The target is the DUF6598 domain-containing protein of Chenopodium quinoa.

Target sequence: MASTQEYAATKVMFSNNVQATLSVKLINGDGEDPAQVYGSITGRFGISNQFSLFNRPQSQRIDVRPGEFIPLSQPSVNVPEAADAMEITAYLMDYDTLSPDDEIANGTVTFLVRGPGVEEKQPINGKYGSIEVNVTWG

Starting minibinder sequence: DHYIADIQFTLIFPEEGTELRSDIIEVDAVDYEADFSITEDMVREVLDANGLDIDDVTINRADVYIFGQMIDDDGNLKSGLATVIINIQ

Structure prediction before any mutation:
Amino acid sequence: MASTQEYAATKVMFSNNVQATLSVKLINGDGEDPAQVYGSITGRFGISNQFSLFNRPQSQRIDVRPGEFIPLSQPSVNVPEAADAMEITAYLMDYDTLSPDDEIANGTVTFLVRGPGVEEKQPINGKYGSIEVNVTWG
Amino acid sequence: DHYIADIQFTLIFPEEGTELRSDIIEVDAVDYEADFSITEDMVREVLDANGLDIDDVTINRADVYIFGQMIDDDGNLKSGLATVIINIQ
Repeated sequence: MASTQEYAATKVMFSNNVQATLSVKLINGDGEDPAQVYGSITGRFGISNQFSLFNRPQSQRIDVRPGEFIPLSQPSVNVPEAADAMEITAYLMDYDTLSPDDEIANGTVTFLVRGPGVEEKQPINGKYGSIEVNVTWG
Repeated sequence: DHYIADIQFTLIFPEEGTELRSDIIEVDAVDYEADFSITEDMVREVLDANGLDIDDVTINRADVYIFGQMIDDDGNLKSGLATVIINIQ
């Protein structure tokens, strides 16, 4: 007799979400104006719940000036209150025609889930540049 | 009240550094709760979809992260998280 052996059972409790409104600003693109930005920006909550905010290969790079926002594929995400935190990870490069591409952001920052209206900013630095991640909870 | 909830789980094999996500599974949620079981067949299906065989010797323990979503009667999105540990031979 074939049987479906159960490894584990649990109960999933459904509760409220908090919306995280996201923006990412280019602070320094290795002194370039504009920088030709490519790479990835991803978010995660609850360890393994990952979502993409920016994903462009080198061939689909975009011009971004210092102080401008990097266009995100989605402006917000619903984060379960139970997740407690959201991580934002960026791996961004600046394309250069005549020299090696420069790392403008490489790292992860963590935003704790906060109450409505709370706004927080954290930088993600690279070897030659930086970005600023902004989260508004609400 | 009964709702249809969408559940997706992720198998994490820390010894092998592998993360594998299931397809979305619809379940019945009652009073903002859903019972959810991780079975050998469900794990085998996820592994097969990724070209892996559950009978391979190196897989013995996995963390399972469970994420679910439902819409309640007021149209509000609700989410749920759960974690279990499973032992696979």

All structures and binding effects described here are computed predictions, untested by experiment.

The first step puts arginine in place of Ala5, tyrosine in place of Ile12 and phenylalanine in place of Met70. Binder Ala5 and Met70 rest against target Phe14, while Ile12 grazes target Ile47. The binder is predicted to bind far less readily. No reliable pose emerges to explain why, and the starting design remains the incumbent.

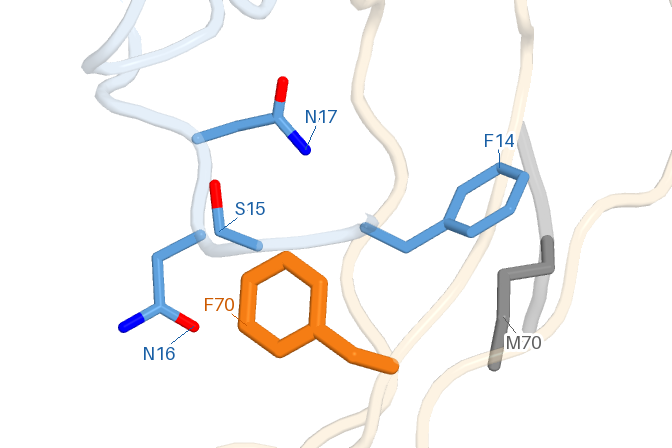
Phenylalanine (orange) in place of Met70 (gray), overlaid on the earlier pose beside target Phe14 to Asn17 (blue). In every panel, a dashed line is a polar contact in that particular model; the text counts only contacts that most of the models share.

Next comes glutamine in place of Asn87, a strand residue that brushes target Tyr7. Predicted affinity falls far below the incumbent's. The complex cannot be modeled confidently, and so slight a contact does not explain the loss.

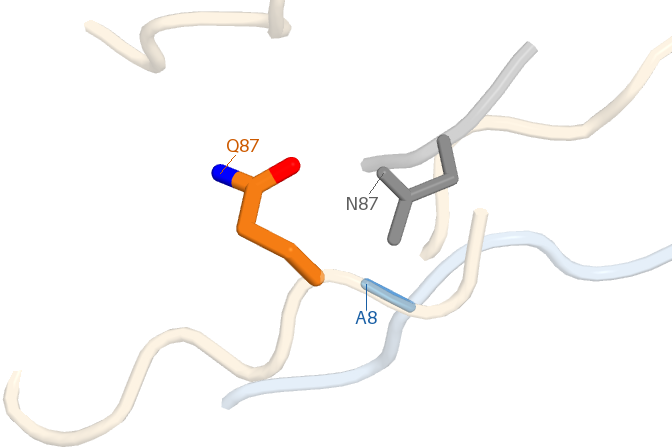
Glutamine in place of Asn87, overlaid on the earlier pose near target Ala8.

The third step combines aspartate in place of Thr39, glutamate in place of Asp41 and tryptophan in place of Leu81. The first two originally touch target Thr4, and the leucine meets target Pro80, Ala82 and Ala83. Carrying these mutations, the binder forms a much weaker predicted interaction. Its placement is uncertain, and no single mutation can be blamed.

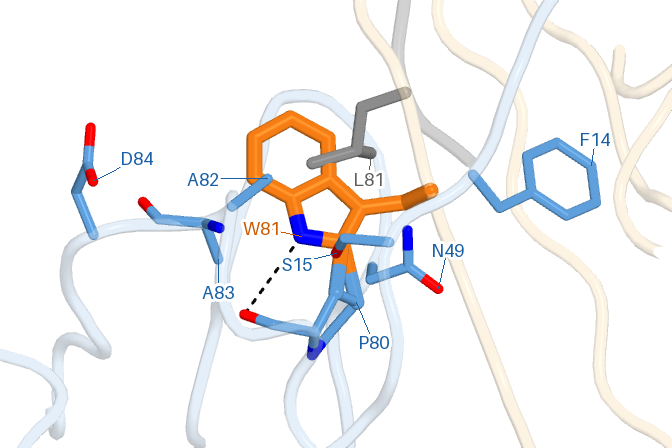
Tryptophan in place of Leu81, near target Pro80, Ala82 and Ala83.

The fourth step tests tyrosine in place of Arg21, which hydrogen-bonds from the second strand to the backbone of target Ser48. The mutation improves predicted binding, and the variant becomes the incumbent. Tyrosine keeps that bond and adds one to the serine side chain, while binder Glu19 and Tyr65 gain bonds to target Ser48 and Asn49, respectively. The more rigid side chain may help seat this target loop.

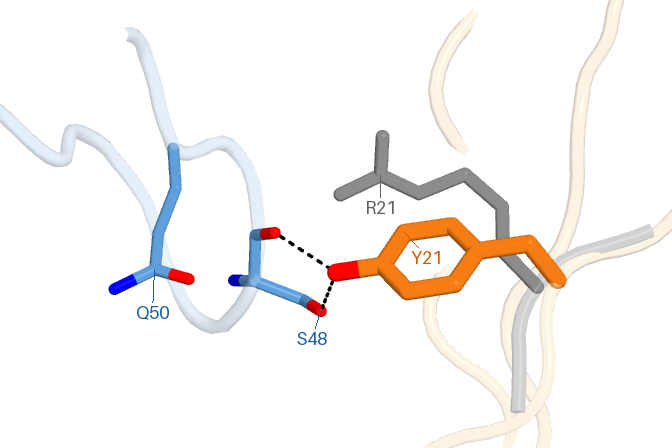
Tyrosine in place of Arg21, beside target Ser48 and Gln50.

Glutamate in place of Asp35, valine in place of Ile66 and isoleucine in place of Lys78 follow. On the target, the aspartate pairs with Lys11, the original isoleucine grazes Thr10 and Val12, and the lysine lies against Phe14 and Ser15 while bonding to Asn16. This variant's affinity is estimated to be far lower than the incumbent's. The salt bridge and the bond to target Asn16 disappear, and both losses may contribute.

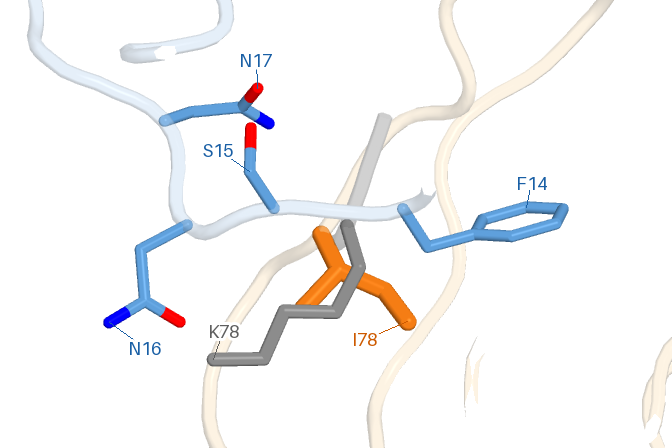
Isoleucine in place of Lys78, beside target Phe14, Ser15 and Asn16.

The sixth step introduces glycine in place of Ala5, phenylalanine in place of Tyr21 and serine in place of Phe67. The outgoing residues contact target Phe14, Ser48, and Phe45 with Asn49, respectively. The binder is expected to bind much less readily. Phenylalanine lacks tyrosine's hydrogen-bonding hydroxyl and the smaller residues scarcely reach the target, suggesting a combined loss of polar contact and packing.

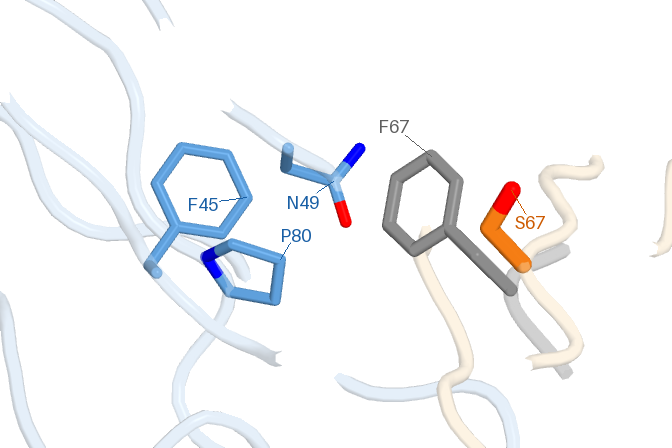
Serine in place of Phe67, near target Phe45 and Asn49.

The seventh step brings glutamate in place of Asp23, tryptophan in place of Lys78 and leucine in place of Ser79. The aspartate, in a loop, has no stable partner; the others engage target Phe14 to Asn17 and Pro80. Predicted affinity is roughly retained, and the incumbent stays. Tryptophan meets target Phe14, Asn17 and Asn78, while leucine reaches target Phe45, Phe51 and Val77. New hydrophobic packing may offset lost hydrogen bonds.

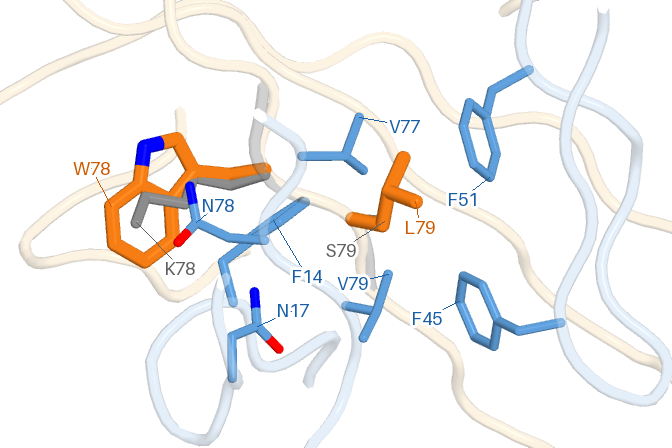
Leucine in place of Ser79 and tryptophan in place of Lys78 near target Phe14, Phe45 and Asn78, with the old binder overlaid on the new pose.

The eighth step puts tyrosine in place of Phe36, leucine in place of Met70 and isoleucine in place of Leu81. These positions respectively pair with the backbone of target Thr10, touch target Phe14, and cover target Ala82 and Ala83. With these mutations, the computed interaction is far weaker. Conservative as they look, they leave no dependable pose to interpret.

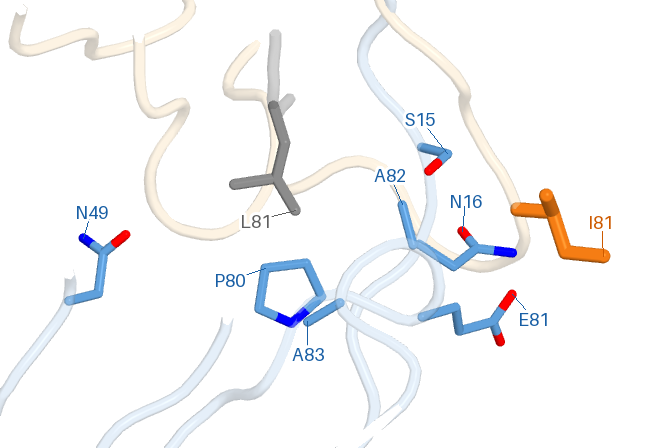
Isoleucine in place of Leu81, overlaid on the earlier pose near target Ala82 and Ala83.

Glutamine in place of Ile12 alters a first-strand residue that skims target Ile47 and Ser48. The mutation worsens predicted binding. Glutamine still brushes target Ile47, but binder Glu19 and Tyr21 lose bonds to the target's Ser48 side chain, so the isoleucine may support its neighbors.

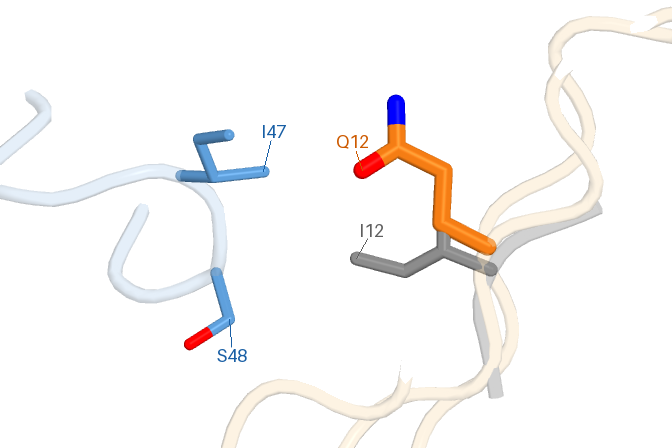
Glutamine in place of Ile12, beside target Ile47 and Ser48.

The tenth step combines phenylalanine in place of Glu33, arginine in place of Ser37 and leucine in place of Ile86. On the target, the glutamate contacts Lys11 and Met13, the serine bonds to Glu6, and the isoleucine rests on Tyr7. Estimated affinity is far lower than the incumbent's. Arginine forms a salt bridge with target Glu6, apparently too little to offset a lost bridge to Lys11 and looser packing against Tyr7.

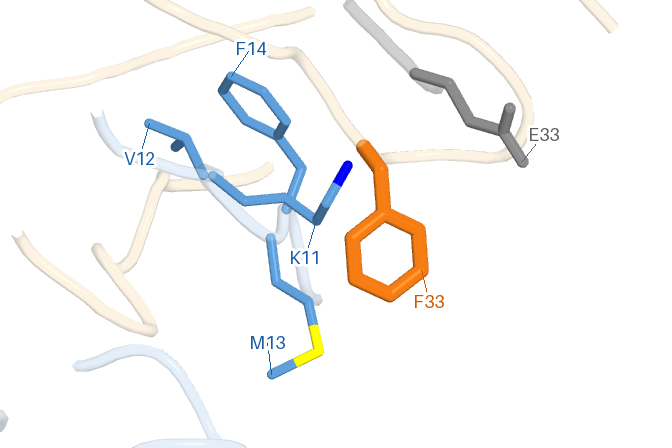
Phenylalanine in place of Glu33, beside target Lys11 and Met13.

Next come threonine in place of Tyr21, methionine in place of Tyr32 and isoleucine in place of Met70. Binder Tyr21 bonds to target Ser48, and the other two contact target Phe14. The binder is predicted to bind much as before, and the incumbent stays. Threonine loses steady contact, while both other replacements press against target Phe14, perhaps compensating.

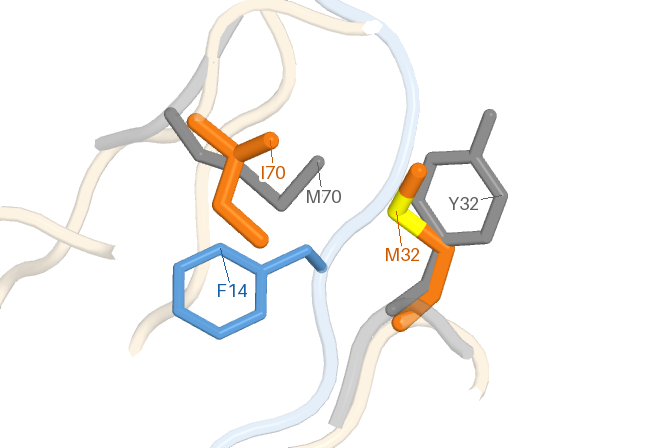
Methionine in place of Tyr32 and isoleucine in place of Met70, around target Phe14.

The twelfth step introduces serine in place of Glu19, alanine in place of Gly68 and aspartate in place of Leu81. On the target, the glutamate engages Arg44 and Ser48, the glycine grazes Phe14, and the leucine covers Ala82 and Ala83. Predicted affinity is greatly diminished. Alanine gains packing against target Phe14, but the other two positions lose their partners. A carboxylate probably suits the nonpolar alanine patch poorly, although its effect is not isolated.

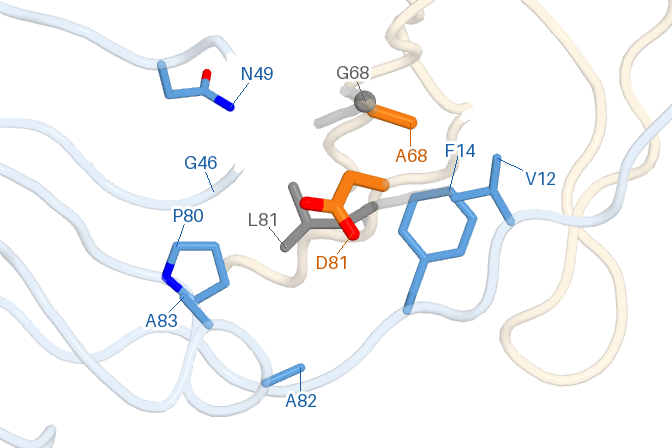
Aspartate in place of Leu81 and alanine in place of Gly68, near target Val12, Phe14 and Ala82.

The thirteenth step puts valine in place of Ala29, lysine in place of Glu40 and glutamate in place of binder Ala82. The alanines lightly touch target Phe14 and Thr10 to Val12, respectively; helical Glu40 contacts target Gln5 and Tyr7. Carrying these mutations, the binder forms a stronger predicted interaction and becomes the incumbent. On the target, valine meets Phe14, lysine additionally reaches Ser3, and glutamate hydrogen-bonds to Thr10. Longer side chains plausibly close gaps, though none can be credited alone.

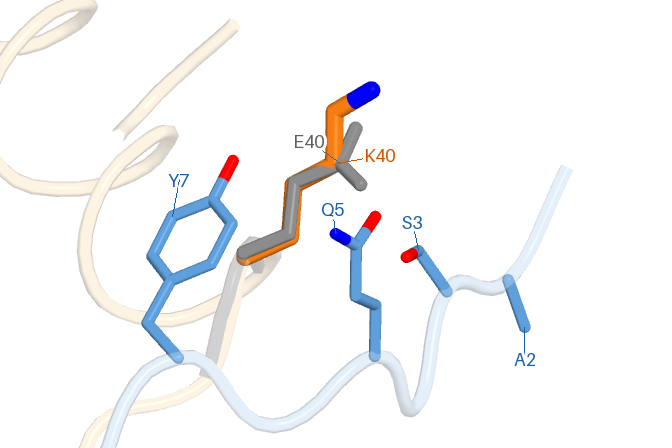
Lysine in place of Glu40, near target Ser3, Gln5 and Tyr7.

Phenylalanine in place of Ser37, tryptophan in place of Gly68 and serine in place of Leu77 follow. The original residues respectively bond to target Glu6, graze target Phe14, and contact target Asn17 and Asn78. These mutations make predicted binding far worse. No trustworthy pose results, so crowding by the large rings is only a conjecture.

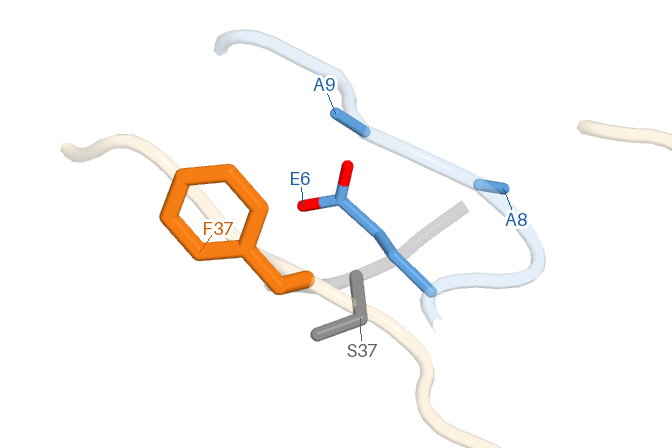
Phenylalanine in place of Ser37, near target Glu6, Ala8 and Ala9.

The fifteenth step isolates leucine in place of Met70, a fifth-strand residue lying against target Phe14. The variant's affinity is estimated to be lower than the incumbent's. Leucine meets the same ring, so the contacts leave the decline unexplained.

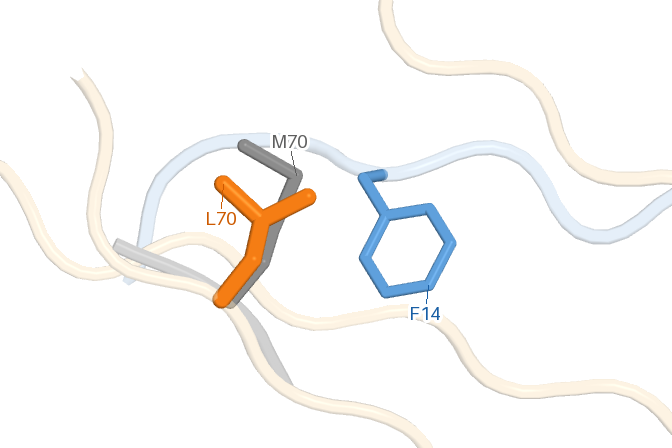
Leucine in place of Met70, beside target Phe14.

The sixteenth step combines leucine in place of Thr18, phenylalanine in place of Glu19 and glutamine in place of Asn87. The threonine has no lasting contact, the glutamate engages target Arg44 and Ser48, and the asparagine brushes target Tyr7. The binder is predicted to bind more readily and becomes the incumbent. Phenylalanine and binder Tyr21 now lie against target Ser48, which gains a hydrogen bond from binder Thr10 and loses its side-chain bond to the tyrosine. This repacking may explain the gain, since leucine and glutamine add no contacts. The glutamine, damaging alone earlier, is tolerated in this setting.

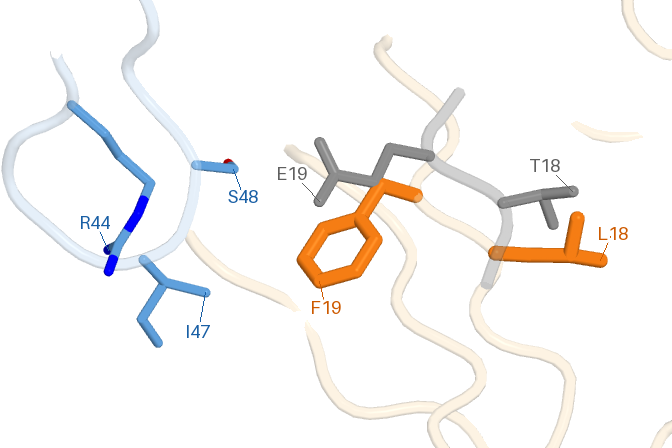
Phenylalanine in place of Glu19 and leucine in place of Thr18, near target Arg44, Ile47 and Ser48.

Glutamate in place of Tyr65 alters a fifth-strand residue that covers target Gly46 and Ile47 and bonds to target Asn49. Predicted affinity is about unchanged, and the incumbent stays. Glutamate hydrogen-bonds to target Ile47, Ser48 and Asn49, but the cost of desolvating its charge may cancel the benefit.

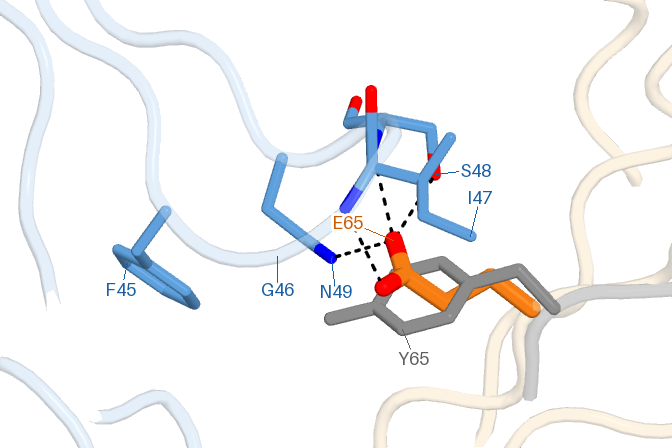
Glutamate in place of Tyr65, beside target Gly46 to Asn49.

The eighteenth step puts arginine in place of Tyr21, tyrosine in place of Ser79 and alanine in place of Glu82. On the target, the outgoing tyrosine contacts Ser48, the serine Ser15, Asn17 and Pro80, and the glutamate Thr10. With these mutations, the modeled interaction is far weaker. Arginine has no stable contact, alanine only grazes the target, and the new tyrosine lacks serine's bond to target Asn17; each may contribute.

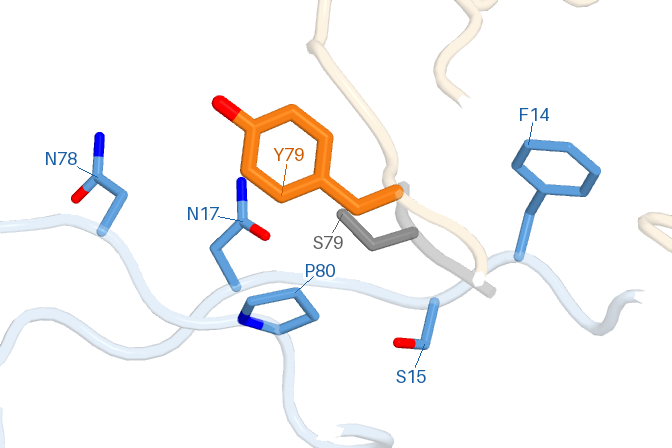
Tyrosine in place of Ser79, near target Ser15, Asn17 and Pro80.

The best design overall comes from the sixteenth step and is predicted to bind far better than the start. It carries Leu18, Phe19, Tyr21, Val29, Lys40, Glu82 and Gln87.

Final sequence: DHYIADIQFTLIFPEEGLFLYSDIIEVDVVDYEADFSITKDMVREVLDANGLDIDDVTINRADVYIFGQMIDDDGNLKSGLETVIIQIQ

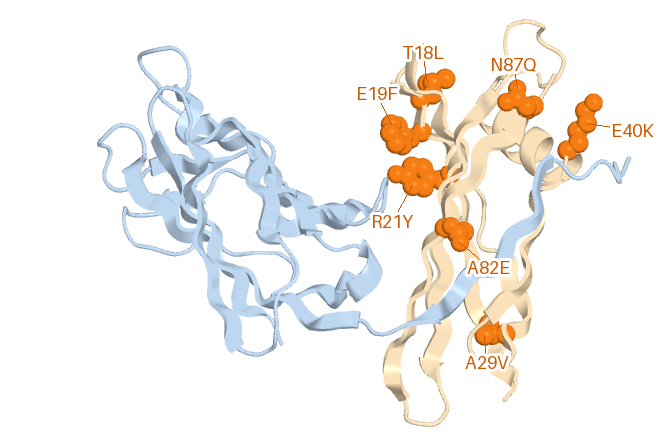
The final complex, with the target pale blue, the binder pale orange and side chains that differ from the start as orange spheres.

The predictions favor a binder whose residues 32 to 38 pair backbone to backbone with target Tyr7 to Phe14, with binder Asp35 answering the charge of target Lys11. Target Phe14 favors nonpolar packing from binder Ala5, Val29, Tyr32 and Met70, as target Tyr7 does from binder Val43, Ile86 and the aliphatic part of Lys40. Target Phe45 to Asn49 suits aromatic residues at binder positions 19, 21 and 67, and a hydrogen-bonding tyrosine or glutamate at 65. Binder Lys78 and Ser79 supply polar bonds to target Asn16 and Asn17, Glu82 reaches target Thr10, and Leu81 covers target Pro80 and Ala83. Among the gains, only that of binder Tyr21 is isolated.

The predictions disfavor glutamine at binder position 12 and leucine at 70. Less certainly, because the mutations come in groups, they also disfavor breaking salt bridges to target Lys11, shrinking binder Phe67, enlarging Gly68 or replacing Leu81.